The target is an S24 family peptidase from Paraburkholderia.

Target sequence: MDASKARPVFVVDTSRSLENEEQYAGDSKPVSSVKYASIATDDPGAFLIPVTDATMSPRYRPGEHVLVEPGEKYEAGDDVYVQLRRGERMIRELMSLDGLAIELAAHNCPGEPRVRIPLSDVQFIYYVSHAVPPRRIKTLSLG

Starting nanobody, numbered sequentially along its chain: EVQLVESGGGLVQAGGSLRLSCVASGITISNRIMAWYRQPPGNERDWVATIPGGVILYADSVKGRFTVSRDNAKNTLYLQMNSLEPEDTATYYCWDDENKIWGQGTLVTVSS

A model of the two together, with the target as the first chain:
Amino acid sequence: MDASKARPVFVVDTSRSLENEEQYAGDSKPVSSVKYASIATDDPGAFLIPVTDATMSPRYRPGEHVLVEPGEKYEAGDDVYVQLRRGERMIRELMSLDGLAIELAAHNCPGEPRVRIPLSDVQFIYYVSHAVPPRRIKTLSLG
Amino acid sequence: EVQLVESGGGLVQAGGSLRLSCVASGITISNRIMAWYRQPPGNERDWVATIPGGVILYADSVKGRFTVSRDNAKNTLYLQMNSLEPEDTATYYCWDDENKIWGQGTLVTVSS
Repeated sequence: MDASKARPVFVVDTSRSLENEEQYAGDSKPVSSVKYASIATDDPGAFLIPVTDATMSPRYRPGEHVLVEPGEKYEAGDDVYVQLRRGERMIRELMSLDGLAIELAAHNCPGEPRVRIPLSDVQFIYYVSHAVPPRRIKTLSLG
Repeated sequence: EVQLVESGGGLVQAGGSLRLSCVASGITISNRIMAWYRQPPGNERDWVATIPGGVILYADSVKGRFTVSRDNAKNTLYLQMNSLEPEDTATYYCWDDENKIWGQGTLVTVSS
């Protein structure tokens, strides 16, 4: 990739939910900063998500981010970002896909079985391209 | 329904200026991450600038020549283009990063 074609790709806040808003009594604050990295990607919809646990270590370690490219095709053997209709979100290896279900696995969960999830329970499956190290993440103050 | 509508494109001689507008409906543009992209004829869309808030990030090829601003009262994002070069010829697109949507584009042609 040509680094001269890099553009800002923003971190999406994956921690916000309706539960968090109720806990704050419905109050919200304007965003005072954003996090991003300059990344060469052909996907204008690309975004970053934080890696918050060790389930995909050592490939994706806590403290890193991953590049998610929703417009890219995925296949068995790729890592994917999956959201279930009930709201659960995860980064997993896609082990198999048929017309009815996906089969997912974590890289770093010995003894944890592959999980088969019906496609009817899946809200989205997005391609995960690569890890982005913490030193590449910039914070931009907005105000 | 969220819509972005670009306007202000046209034919201009090299060295000239144009101001593009992107009117948004269905969203309020204040404090949203918005961007301008361009697609030269027969080429891929290229990033031009992003406004995530009070600070604006520009592609190197347009720094010092292009300025992004927003008018919250008119719900409009602007791209002021100065010192235009023939290489700036493209269809210019407004992008809403949160909803991942494009406008329909406005054509800018810079003649030598």

All structures here are generated by a model, and their effects on binding are predicted rather than measured.

## K100N in CDR3

It seems that K100N, placed in the starting design, is very unfavorable to predicted binding. The binder's lysine rests against target G45, while the asparagine variant has no reliable modelled pose. The shorter side chain may be unable to reach that target loop.

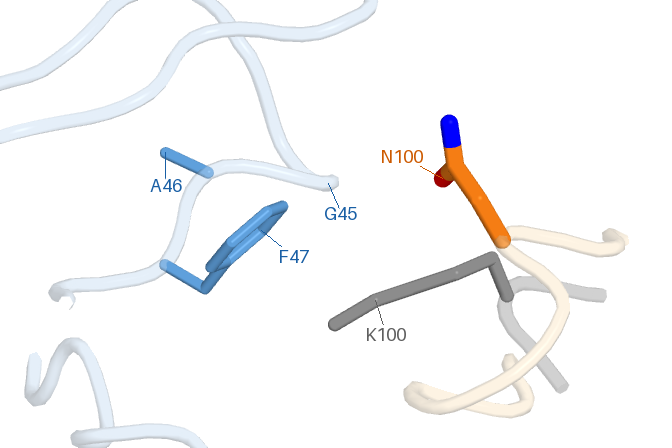
K100N beside target G45, A46 and F47, with the old side chain in gray, the new one in orange and target residues in blue. Throughout, dashed lines are the polar contacts of just the one model drawn; the text goes by what most predictions agree on, which may be fewer bonds.

## L57S in CDR2

The predicted effect of L57S, judged against the starting design, is a large reduction in binding. Leucine nestles against target P8, Y36 and L140; with serine, the binder's placement becomes uncertain. A small polar group is probably poor cover for this largely hydrophobic patch.

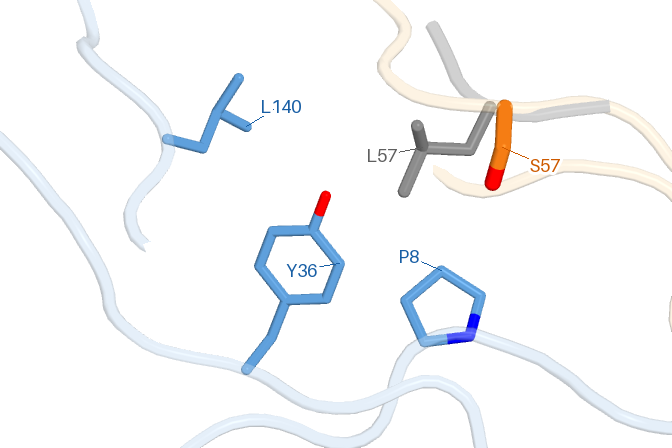
L57S with target P8, Y36 and L140.

## W95I in CDR3

Introduced into this binder, W95I is predicted to impair binding. Tryptophan lies against target P44 and G45, whereas isoleucine makes no consistent contact. The broad ring likely covers a stretch of loop that a compact, branched side chain cannot.

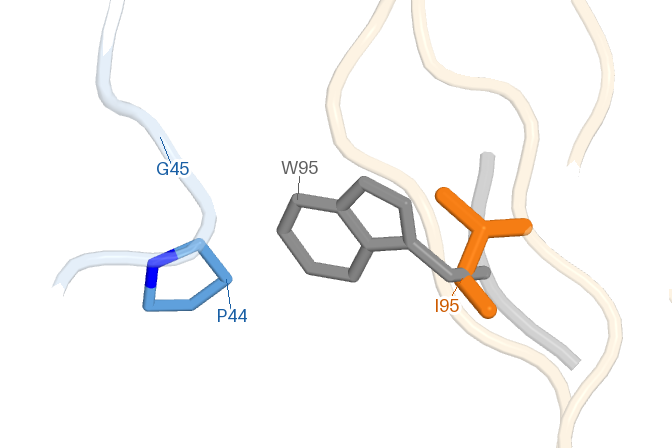
W95I with target P44 and G45.

## T50R in CDR2

T50R appears strongly unfavorable to computed binding. Threonine touches target F10, and the arginine variant cannot be placed with confidence. A long, charged side chain may be hard to accommodate here.

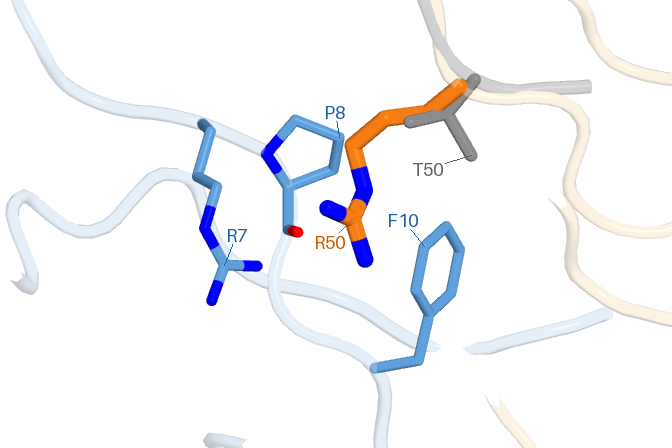
T50R laid onto the earlier design's pose, with target R7, P8 and F10.

## T50D in CDR2

Against the starting design, the expected effect of T50D is weaker binding. Threonine's contact with target F10 again gives way to an uncertain pose. Aspartate is close to threonine in size, which suggests that burying a charge here is costly in itself.

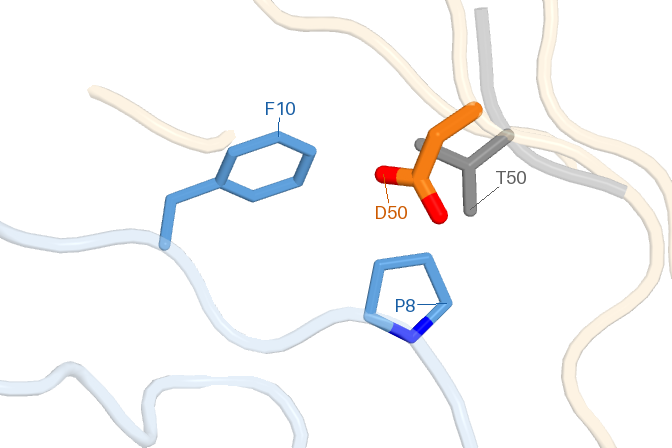
T50D with target P8 and F10.

## L57Y in CDR2

L57Y weakens modelled binding. Tyrosine keeps leucine's contacts with target P8 and Y36 and hydrogen-bonds to the latter, but loses target L140. Elsewhere, binder Y37 meets target P44 and binder T50 meets target P8. These gains apparently fail to offset the lost hydrophobic contact or the cost of accommodating a hydroxyl.

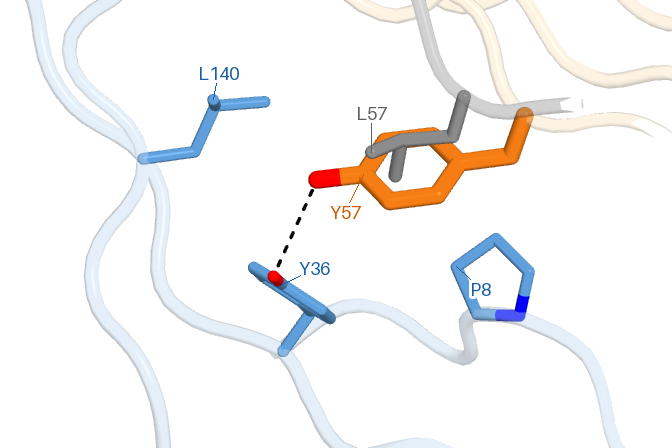
L57Y with target P8, Y36 and L140.

## V55E in CDR2

V55E seems inconsequential for predicted binding, so valine stays. Both side chains touch target L140. Glutamate may make that contact through its carbon stem while leaving its charge in water.

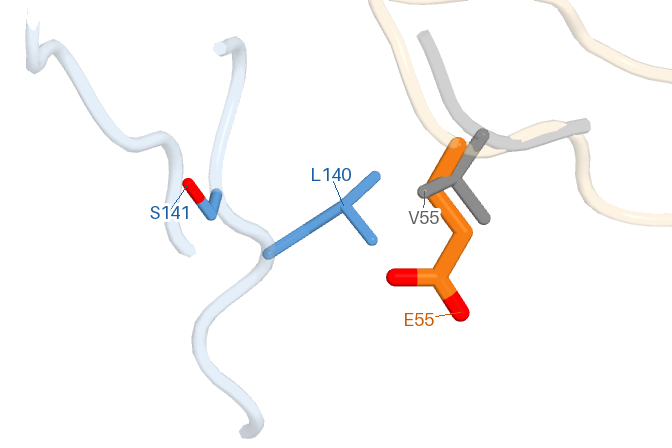
V55E with target L140 and S141.

## I33W in CDR1

The computed effect of I33W is a steep drop in binding. Isoleucine sits against target F10, but no convincing arrangement emerges with tryptophan. Both are hydrophobic, so bulk or shape is the likelier problem.

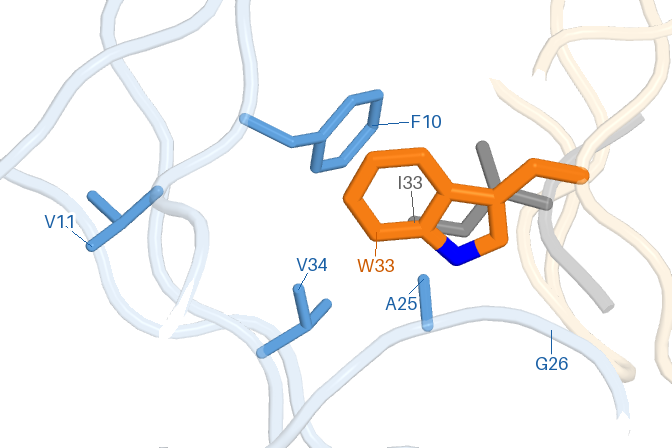
I33W with target F10, V11, A25, G26 and V34.

## T50V/P52V in CDR2

Introduced together, T50V/P52V impairs predicted binding. Both original residues touch target F10, and the proline also reaches target L140 and L142. The variant gives up a hydroxyl and a rigid ring, and its pose is uncertain. Neither substitution can be blamed individually.

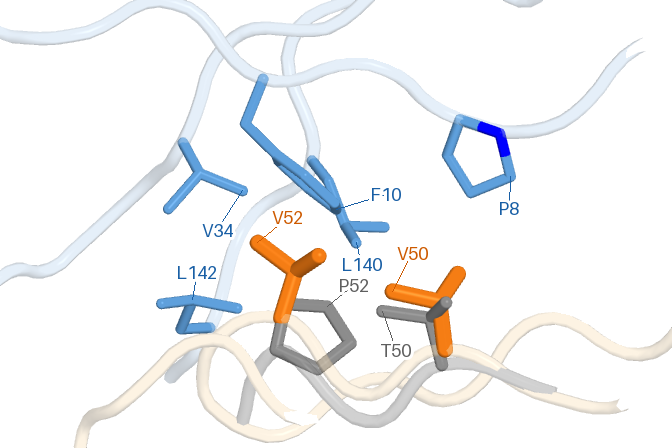
T50V/P52V laid onto the earlier design's pose, with target P8, F10, V34, L140 and L142.

## K100T in CDR3

K100T looks highly unfavorable to modelled binding. As with asparagine, replacing the lysine that meets target G45 leaves no dependable pose. This position may need lysine's reach, its charge or both.

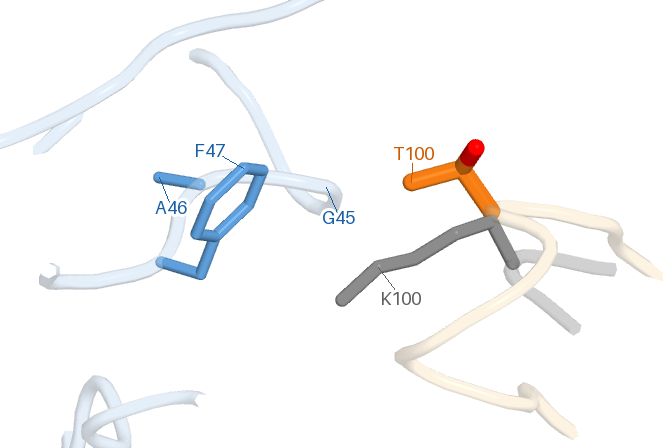
K100T with target G45, A46 and F47.

## E98N in CDR3

The predicted effect of E98N on binding, judged against the starting design, is an improvement, and this variant becomes the current lead. Neither residue holds a consistent target contact, so contacts do not explain the gain. Removing a negative charge in the vicinity of target E22 is one possible reason.

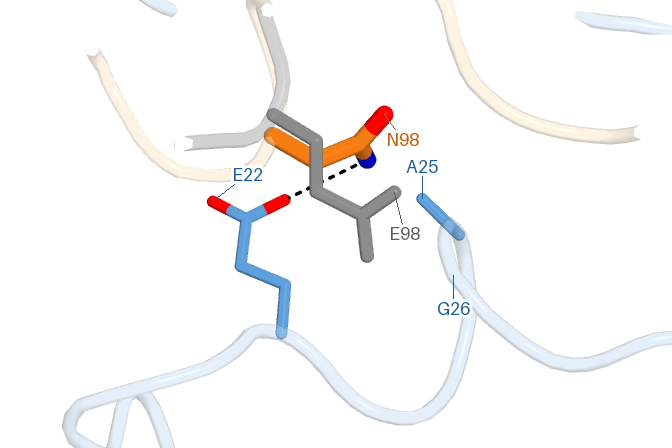
E98N with target E22, A25 and G26.

## G53V in CDR2

Added to the current lead, G53V is expected to impair binding severely. Glycine only grazes target L142. Valine makes fuller contact, but binder P52 loses its own hold on that leucine. Valine may crowd its neighbor, or the loop may need glycine's backbone freedom.

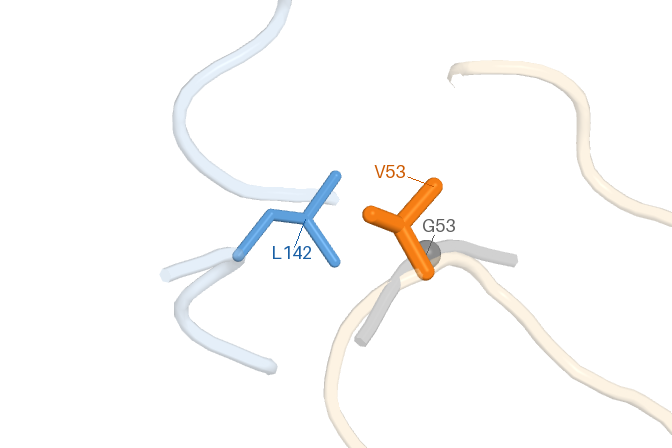
G53V with target L142.

## I33T in CDR1

It seems that I33T is unfavorable to predicted binding. Threonine still touches target F10, but offers the ring a smaller, more polar surface than isoleucine does. Together with the tryptophan variant, this suggests a preference for a medium-sized hydrophobic side chain.

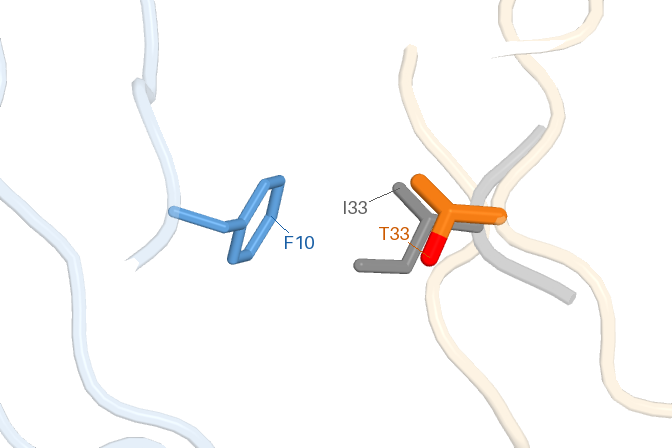
I33T with target F10.

## N98L in CDR3

Compared with the current lead, N98L brings a reduction in computed binding. Leucine reaches target Y24, where asparagine has no regular partner, so the contacts alone do not account for the loss. A neutral polar residue may suit this site better than an acidic or oily one.

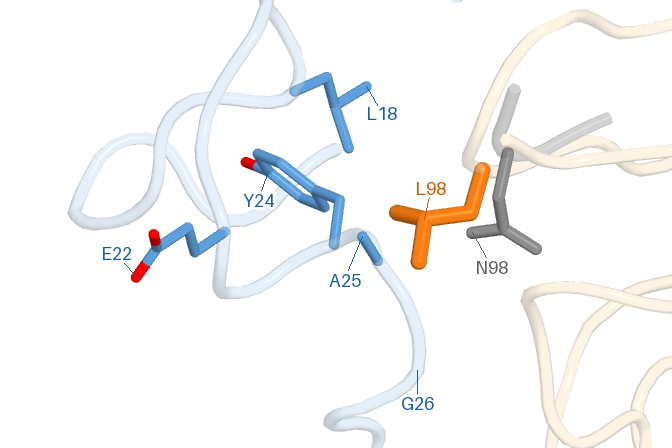
N98L with target L18, E22, Y24, A25 and G26.

## R32N/L57F in CDR1 and CDR2

Introduced together, R32N/L57F improves predicted binding, and both substitutions join E98N in the current lead. Arginine's glancing contact with target A25 disappears, and asparagine finds no steady replacement. Phenylalanine retains leucine's contacts with target P8, Y36 and L140, the last of which tyrosine loses. Meanwhile, binder T50 gains target P8 and binder P52 loses target L142. A nonpolar ring may fill the patch better, but either substitution could be responsible.

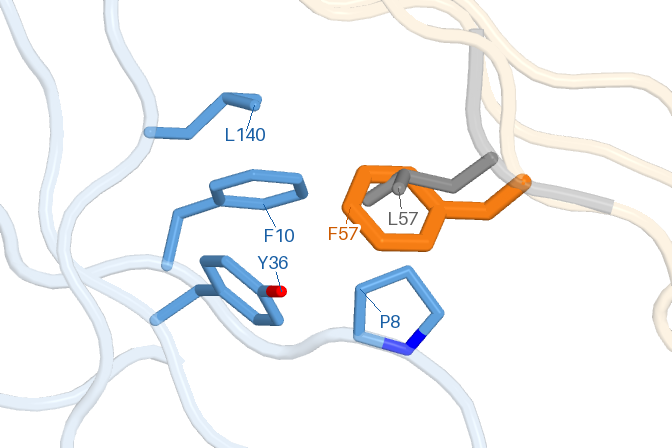
L57F with target P8, F10, Y36 and L140.

## I33P/K100R in CDR1 and CDR3

I33P/K100R, placed in the current lead, appears very unfavorable to modelled binding. Proline loses isoleucine's contact with target F10. The lead's lysine touches target G45 and hydrogen-bonds to its backbone, whereas arginine lies against target P70.

The whole binder shifts: its V55 gains target L142 and its F57 gains target F10, while its T50, P52 and W95 lose target P8, L140 and G45, respectively. Preserving the positive charge does not rescue this pair, though the two effects cannot be separated.

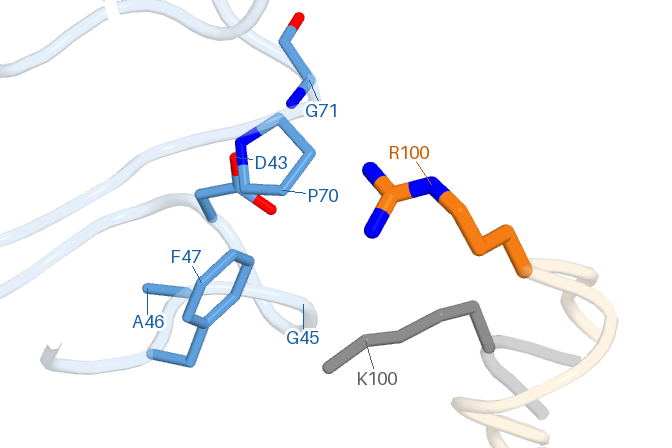
K100R with target D43, G45, A46, F47, P70 and G71.

## P52I in CDR2

The effect of P52I on predicted binding is an improvement, and it is carried into the current lead. Proline touches target F10 and L140; isoleucine keeps F10 and trades L140 for V34 and L142. Binder W95 also gains a hydrogen bond to the backbone of target P44. Isoleucine's reach may suit this hydrophobic surface. The earlier valine is shorter, but its pairing with T50V prevents a clean comparison.

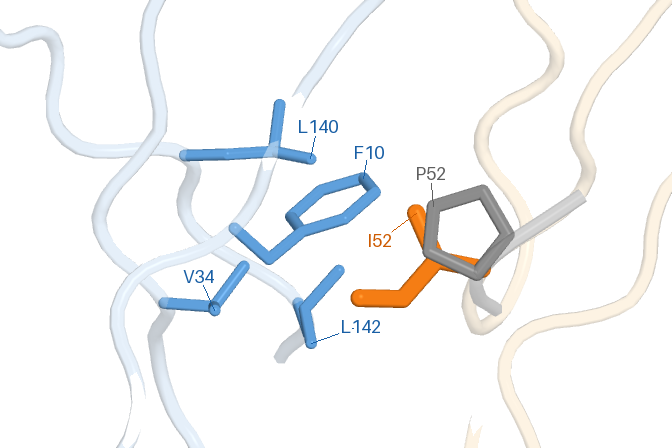
P52I with target F10, V34, L140 and L142.

## I27M in CDR1

In the current lead, I27M has essentially no effect on computed binding and is not kept. Isoleucine touches target G26, while methionine has no persistent partner, suggesting that this contact contributes little.

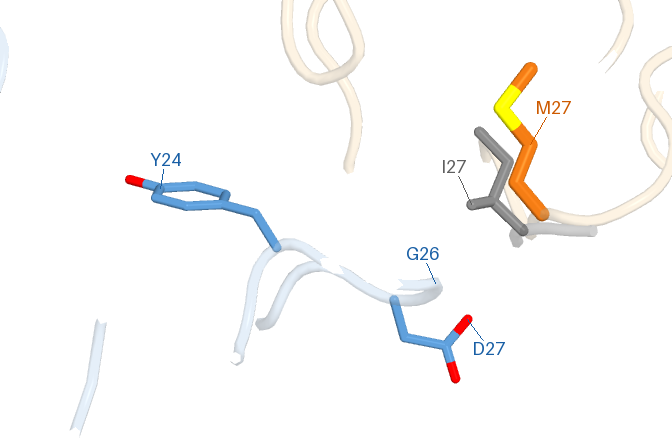
I27M with target Y24, G26 and D27.

## What this target wants from a binder

The best design carries R32N/P52I/L57F/E98N and is predicted to bind far better than the starting nanobody, with a confidently modelled interface.

Final sequence: EVQLVESGGGLVQAGGSLRLSCVASGITISNNIMAWYRQPPGNERDWVATIIGGVIFYADSVKGRFTVSRDNAKNTLYLQMNSLEPEDTATYYCWDDNNKIWGQGTLVTVSS

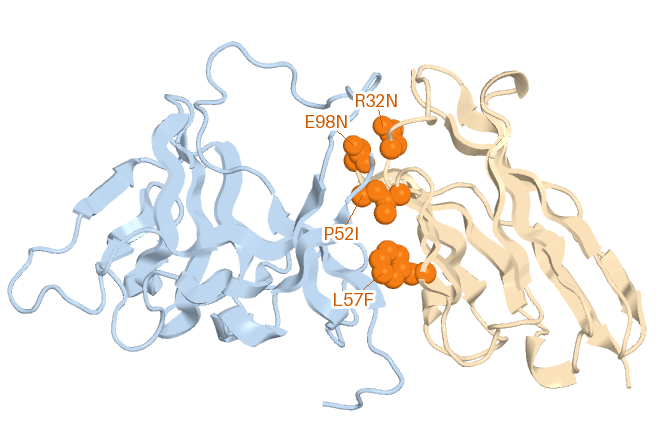
The final complex, with the target in pale blue, the binder in pale orange and side chains that differ from the start as orange spheres.

The predictions favor well-fitted hydrophobic cover for the target's strand residues P8, F10, V34, Y36 and L140, along with nearby L142. On the binder, that means isoleucine at 33 and 52, and leucine or phenylalanine at 57, the latter tested only alongside R32N. Small, uncharged threonine is preferred at 50 and glycine at 53.

At the target's P44 and G45, the predictions favor the binder's broad W95 and long K100, which both end up hydrogen-bonded to the loop's backbone. Neutral, polar asparagine is preferred at binder position 98. In the final model it joins binder N31 and N32 in hydrogen-bonding to target S28. The binder's framework also takes part, with Y37 and W47 at target R7 and W102 at target P44, though no variant tests them.

The models argue against charge at binder position 50, hydroxyl-bearing side chains at 57, a bulky or polar residue at 33, valine at 53 and shorter residues at 95 or 100. Positions 27 and 55 tolerate the substitutions tried. An extra contact alone is not enough: the predictions favor side chains whose size and polarity suit their surroundings.